# A minibinder on the surface of an acyl carrier protein

The starting design was a 72-residue minibinder whose first two helices lay against an acyl carrier protein from Actinomycetes, possibly one domain of a longer chain.

Target sequence: MTSDGTLTARLTRIWESALGLDDIEPSENFLDLGGDSMTATTVIAGIRGEFGVALPLRALFDHPTVAELAEVVAAARPSAVAAGSALKEDR

Starting design: MSRRERRRRRHIRFVLDLMEEYAETDPAFARRLLEDARRLGVPESIIREARRRPIREWARFIRRKLEELEAQ

Structure prediction before any mutation:
């Protein structure tokens, strides 16, 4: 189902640590799990540490499940570096 | 206070934090967040008064009004 099972699994562990929960499903909503802006900040910091990606708090609001946020993280990792290198890209 | 009510209150606080953070850099998103706050149960009168202020003041204004309601 998810093509990024390893990324999803690592992101799930970040959420579980921040929320103090176990067995979070990739489709569960951060706010339904008891998330708030403080735990969201912890998740964002964890993502930076684990993946080298700096996401704004908005990302968690707009993409409030592990499955959705994993796609954002995956896109931000290669896209941020590639975008900087792709200044010579055709129009 | 019930678990559902605590969750709704936490959700409103998250919305207000984002509203404050994005008020100057993404006012369209801040306006959407104001609508989210209304849907989550922030009183319409507070929403209307917030709209009369600059966007960067909305979150602080709403927080203060909500705290005043809880104290009464």
């Amino acid at each position: 189902m998810t093509s990024d099972g390893t990324l999803t699994a690592r992101l799930t562990r970040i959420w579980e640590s921040a929320l103090g929960l176990d067995d979070i499903e990739p489709s569960e909503n951060f706010l339904d799990l008891g998330g708030d802006s403080m735990t969201a900040t912890t998740v964002i910091a964890g993502i930076r540490g684990e993946f080298g990606v700096a996401l704004p708090l908005r990302a968690l609001f707009d993409h409030p499940t592990v499955a959705e946020l994993a796609e954002v993280v995956a896109a931000a990792r290669p896209s941020a570096v590639a975008a900087g290198s792709a200044l010579k890209e055709d129009r | 206070m019930s678990r559902r009510e605590r969750r709704r209150r936490r959700h409103i606080r998250f919305v207000l934090d984002l509203m404050e953070e994005y008020a100057e850099t993404d006012p369209a998103f801040a306006r959407r967040l104001l609508e989210d706050a209304r849907r989550l149960g922030v009183p319409e009168s507070i929403i209307r008064e917030a709209r009369r202020r600059p966007i960067r003041e909305w979150a602080r204004f709403i927080r203060r009004k909500l705290e005043e309601l809880e104290a009464q």

Along helix 1, the binder's R10 touched target G34, H11 met target L31, and F14 sat among target L31, S37, A40 and F61. Binder D17 hydrogen-bonded to target S37. The binder's V15, L18, F29 and L33 gathered around target F61, while target R58 made a backbone hydrogen bond with binder Y22 and a salt bridge with binder D26.

All structures and outcomes here are computed predictions, with no laboratory measurement behind them. Each step edited the template, meaning the best design so far.

## The surface from target G34 to F61

Step 1 made R10G + F29L + K65R, a form predicted to perform worse than the template. Binder R10 had touched target G34, F29 had rested against target R58 and F61, and K65 had no steady partner. The variant could not be placed reliably, and no single edit could be blamed.

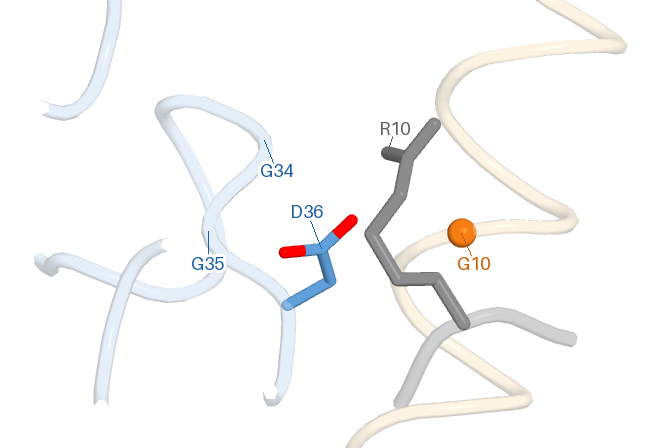
R10G near target G34, G35 and D36, with the old side chain in gray, the new residue in orange and the target in blue. The close-ups each come from a single predicted structure, whose polar contacts are dashed; the text goes by what most predictions agree on, which may be fewer bonds.

Step 2 tried R10G alone, and its predicted affinity came out even with the template's. Glycine gave up the contact with target G34 and only grazed target D36. The arginine seemed dispensable, which pointed to the other edits, or the combination, in step 1. The template stayed unchanged.

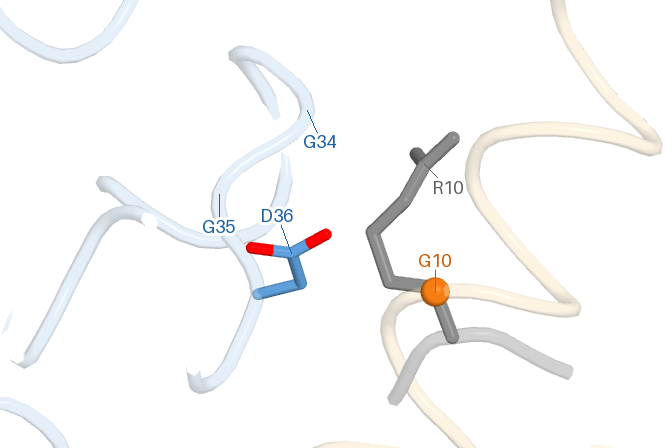
R10G beside target G34, G35 and D36.

With E21D + F29V + L33Q in step 3, predicted affinity decreased, and no dependable pose emerged. Binder E21 had no regular contact, but F29 and L33 had both covered target F61. A smaller side chain and a polar one may have covered that ring poorly, though the edits were not separated.

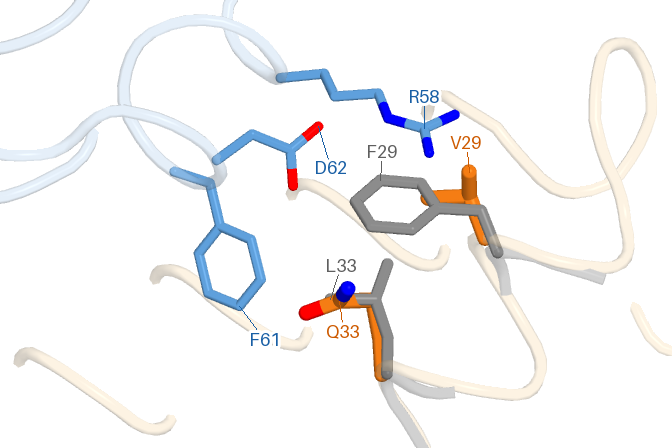
F29V + L33Q laid onto the template's pose, with target R58, F61 and D62.

In step 4, introducing L40Y was predicted to leave binding intact. The leucine on helix 2 had made no steady contact, and the longer tyrosine just brushed target L31. The edit was not kept.

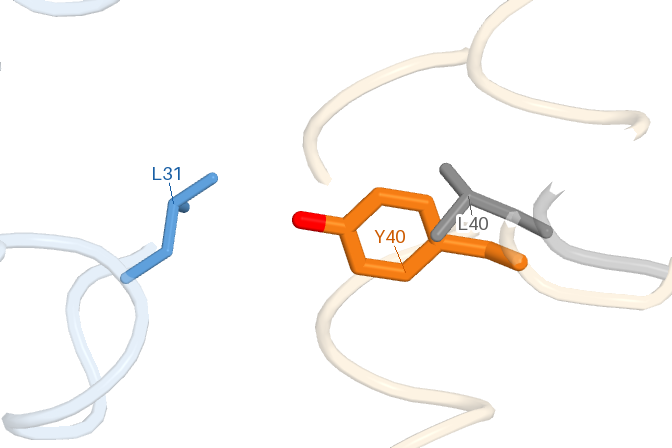
L40Y next to target L31.

Step 5's R10Q + D17R + Y22W was predicted to be detrimental to binding. The original residues had supplied a contact with target G34 and hydrogen bonds to target S37 and the R58 backbone. The variant's position was uncertain, but bulkier side chains at 17 and 22 could have upset the geometry those bonds need.

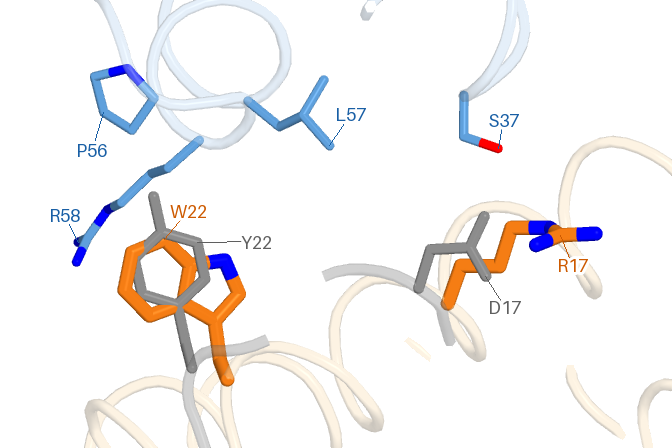
Y22W and D17R laid onto the template's pose, with target S37, P56, L57 and R58.

## Facing target L31

Step 6 made H11A + D36A + L40Y, a form predicted to perform far better than the template. Alanine 11 kept histidine's contact with target L31. Binder A36 settled against target F61, which the aspartate had only skimmed, plausibly because a methyl group suits a nonpolar ring better than a charge does.

Binder Y40 now rested on target L31 and hydrogen-bonded to target D32, and binder R7 reached target G34. Since L40Y alone had been neutral, any benefit from it seemed to depend on its companions. All three edits entered the template.

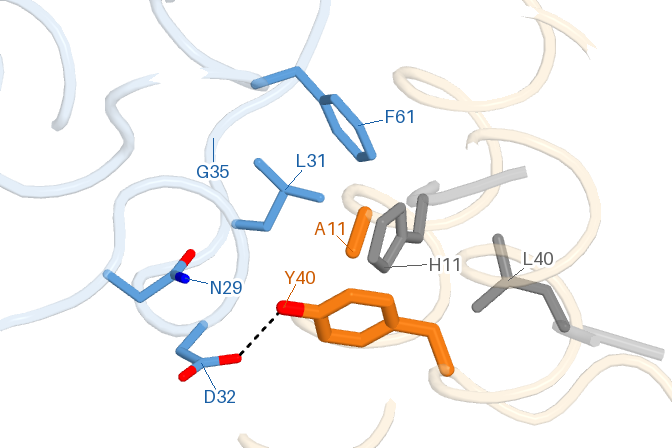
H11A and L40Y with target N29, L31, D32, G35 and F61.

Step 7 tried A11W, and its predicted affinity came out far behind the new template's. Alanine had fitted against target L31, whereas the tryptophan variant found no reliable placement. There was probably too little room for a large ring.

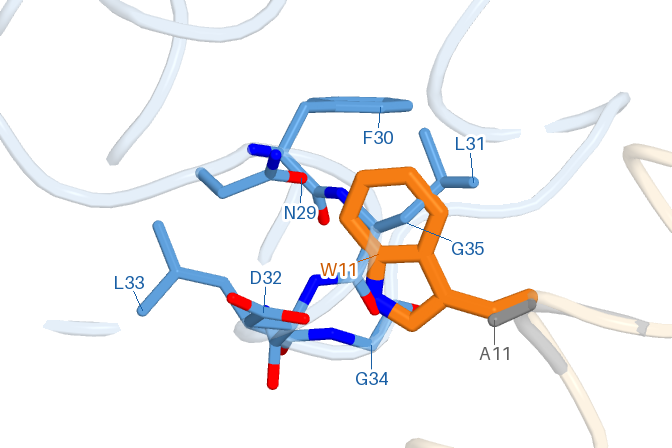
A11W laid onto the template's pose, beside target N29 through G35.

## The middle of helix 1

With F14E in step 8, predicted affinity fell sharply. In the template, binder F14 nestled among target F30, L31, D36, S37, A40 and L60. Glutamate gave no trustworthy pose, perhaps because it replaced the ring with a negative charge in a largely nonpolar pocket edged by an aspartate.

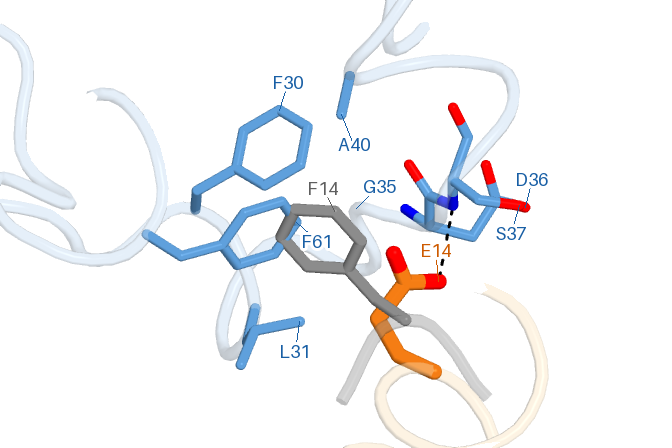
F14E among target F30, L31, D36, S37, A40 and F61.

In step 9, introducing F14R was predicted to lower binding greatly. Arginine might in principle have paired with target D36, but no convincing complex formed. Neither charge appeared able to replace the ring's packing.

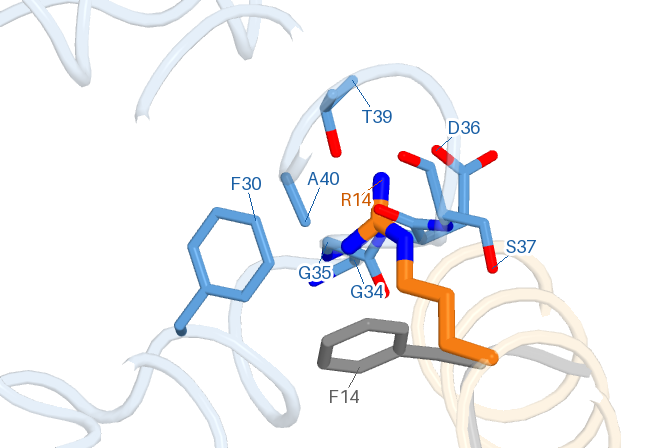
F14R laid onto the template's pose, near target F30, D36, S37 and A40.

Step 10's F14L was predicted to be strongly detrimental. Leucine still touched target F30, L31, D36 and S37 and picked up G35 and F61, but it lost target A40 and L60. Hydrophobicity alone seemed insufficient without phenylalanine's reach and flat shape.

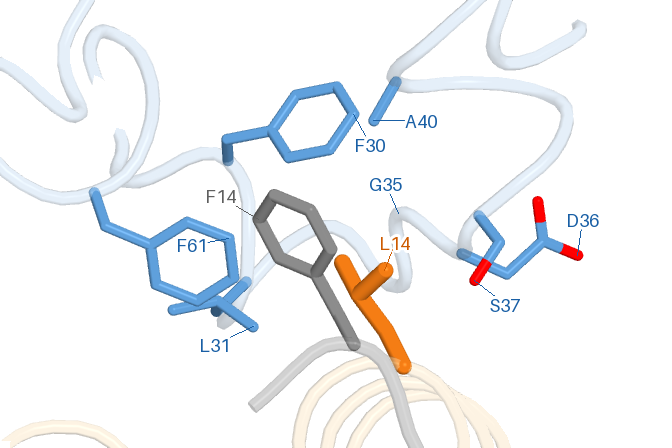
F14L among target F30, L31, G35, D36, S37, A40 and F61.

Step 11 made F14L + D26S + Y40M, a form predicted to perform far worse than the template. Along with the ring at 14, it removed the charge that paired with target R58 and the tyrosine that bonded to target D32. The pose was unresolved, and since F14L alone had been so costly, the other edits' effects remained unknown.

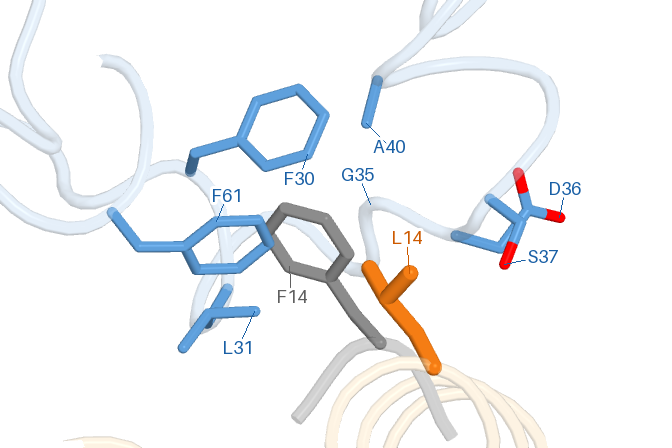
F14L with target F30, L31, S37, A40 and F61.

Step 12 tried F14N, and its predicted affinity came out far behind. The variant could not be positioned with confidence. Short, polar asparagine presumably offered little to target F30, L31 and L60, which the phenylalanine had touched.

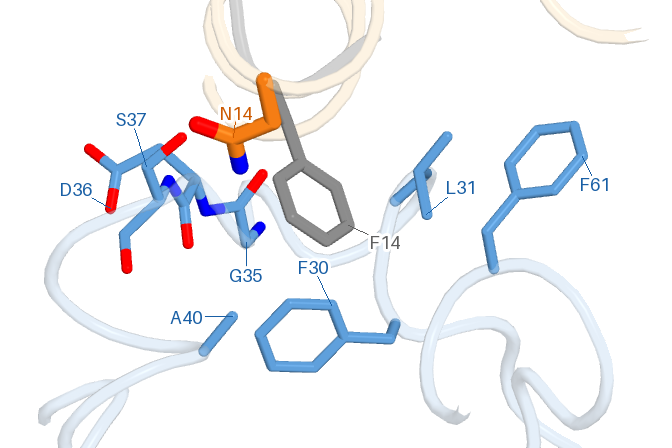
F14N laid onto the template's pose, among target F30, L31, S37, A40 and F61.

With A11H in step 13, predicted affinity dropped steeply. The restored histidine still touched target L31, but binder Y40 no longer did, and binder R7 lost target L33 and G34. This reversal isolated alanine 11 as important to the step 6 template, probably because a small residue let its neighbours close in.

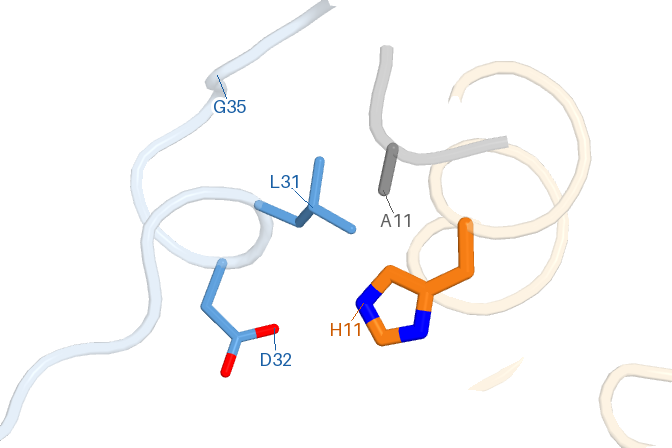
A11H beside target L31, D32 and G35.

In step 14, introducing A11V + F14Y + A36V was predicted to weaken binding greatly. The valines kept the alanines' contacts with target L31 and F61. Tyrosine hydrogen-bonded to the backbone of target L57 and F61 but left target F30, D36 and A40.

Binder R7 traded target L33 and G34 for a salt bridge with target D32, and binder R32 lost its bridge to target D62. The added bulk may have shifted the fit at a cost the new bonds could not repay. The step 6 template remained.

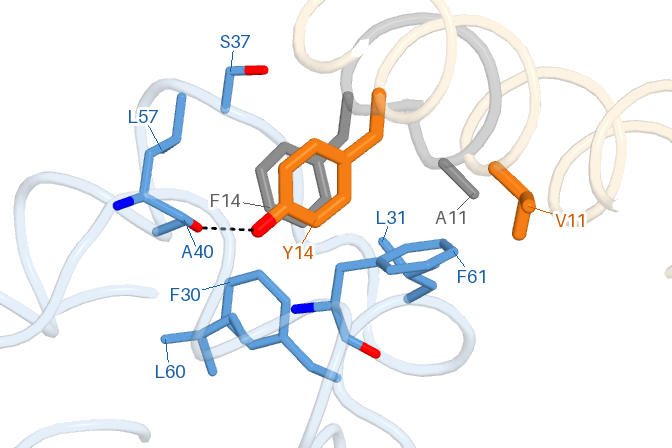
F14Y and A11V with target F30, L31, S37, A40, L57, L60 and F61.

## Helix 2 and the ends of helix 1

Step 15's L33A was predicted to be beneficial for binding. Leucine had leaned on target F61 and alanine hardly reached it, but binder V15 and R32 gained contact with that ring. The neighbours may have resettled around it, and the edit joined the template.

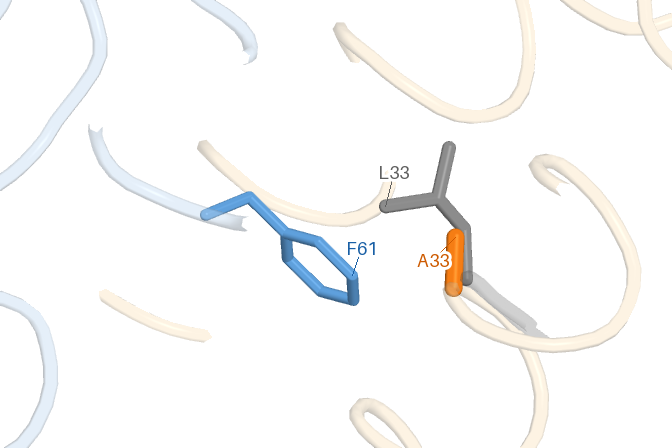
L33A next to target F61.

Step 16 made A23G, a form predicted to perform better than the template. Neither residue had a steady target contact, yet binder F14 gained target L57 and binder Y22 hydrogen-bonded to that residue's backbone. Glycine may have let the end of helix 1 adjust, though the contacts did not establish a cause. The edit was carried forward.

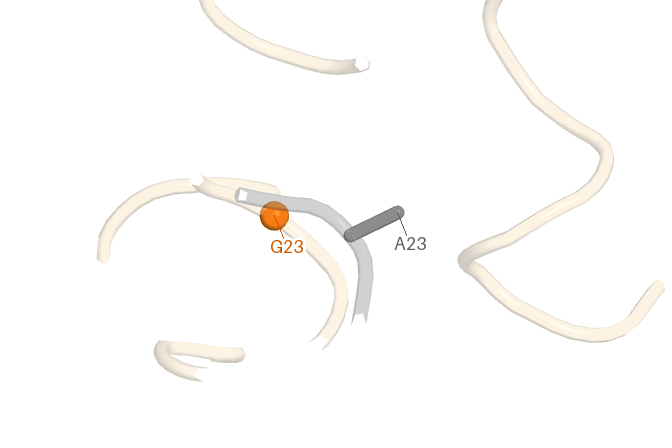
A23G, with no target residue close enough to draw.

Step 17 tried A33L, and its predicted affinity came out level with the template's. Leucine regained its hold on target F61 while binder V15 lost its own, and binder D17 pressed against target S37. With G23 present, either size seemed acceptable at 33. The template kept alanine.

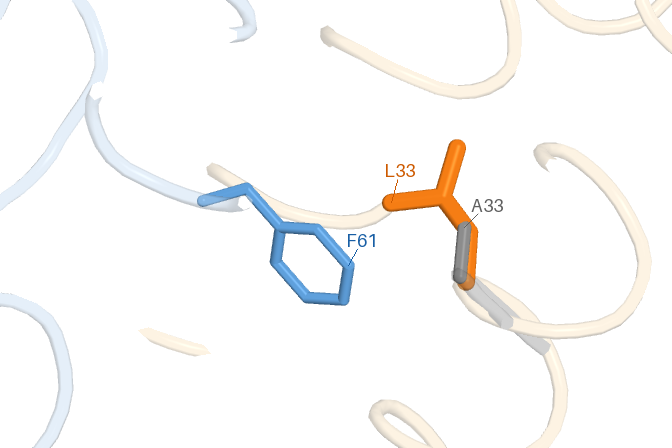
A33L next to target F61.

With R7V in step 18, predicted affinity was maintained. Arginine had lain against target L33 and G34, whereas valine met target D32 and G34, and binder R10 slipped off that glycine. Position 7 apparently did not need a positive charge, and the edit was not adopted.

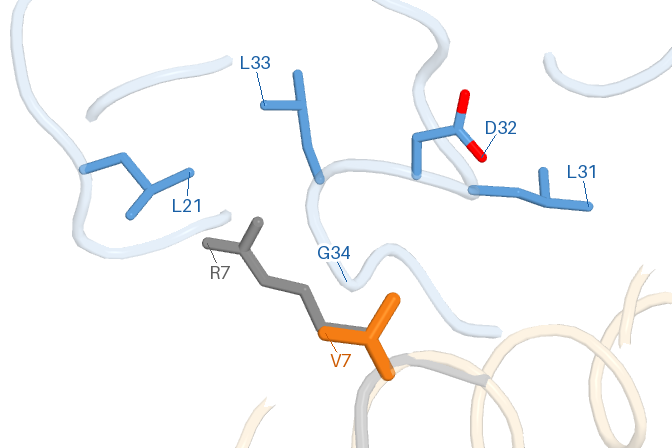
R7V near target L21, L31, D32, L33 and G34.

## The interface as a whole

The best design came from step 16 and carried H11A + A23G + L33A + D36A + L40Y. It was predicted to bind far better than the start, with a confidently modelled interface.

Final design: MSRRERRRRRAIRFVLDLMEEYGETDPAFARRALEAARRYGVPESIIREARRRPIREWARFIRRKLEELEAQ

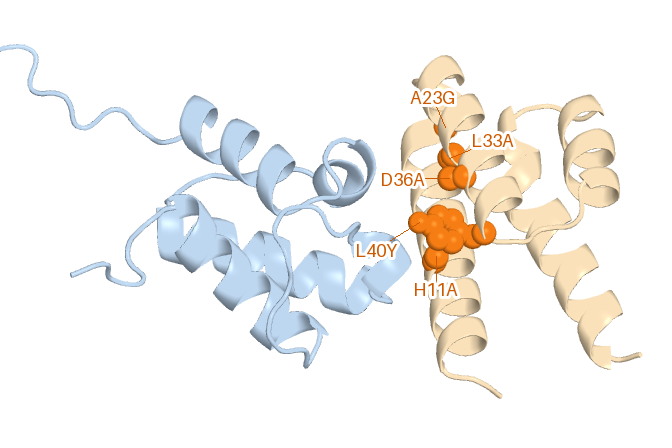
The final complex, with the target in pale blue, the binder in pale orange and the side chains that differ from the start as orange spheres.

The predictions favored phenylalanine at binder position 14, seated among target F30, L31, A40, L57 and L60, and a small alanine at 11 against target L31. Alanine at 36 on target F61 and tyrosine at 40 bonding to target D32 belonged to the favored combination, though neither was shown to help alone. Glycine at 23 helped without a steady contact, while positions 7, 10 and 33 allowed some variety.

The best-ranked design also kept binder V15, L18 and F29 as nonpolar cover for target F61, with binder D17, Y22 and D26 as polar partners for target S37, the L57 backbone and R58. None of those was tested singly. The predictions argued most clearly against bulky rings at 11 and against charged, polar or smaller replacements for the phenylalanine at 14.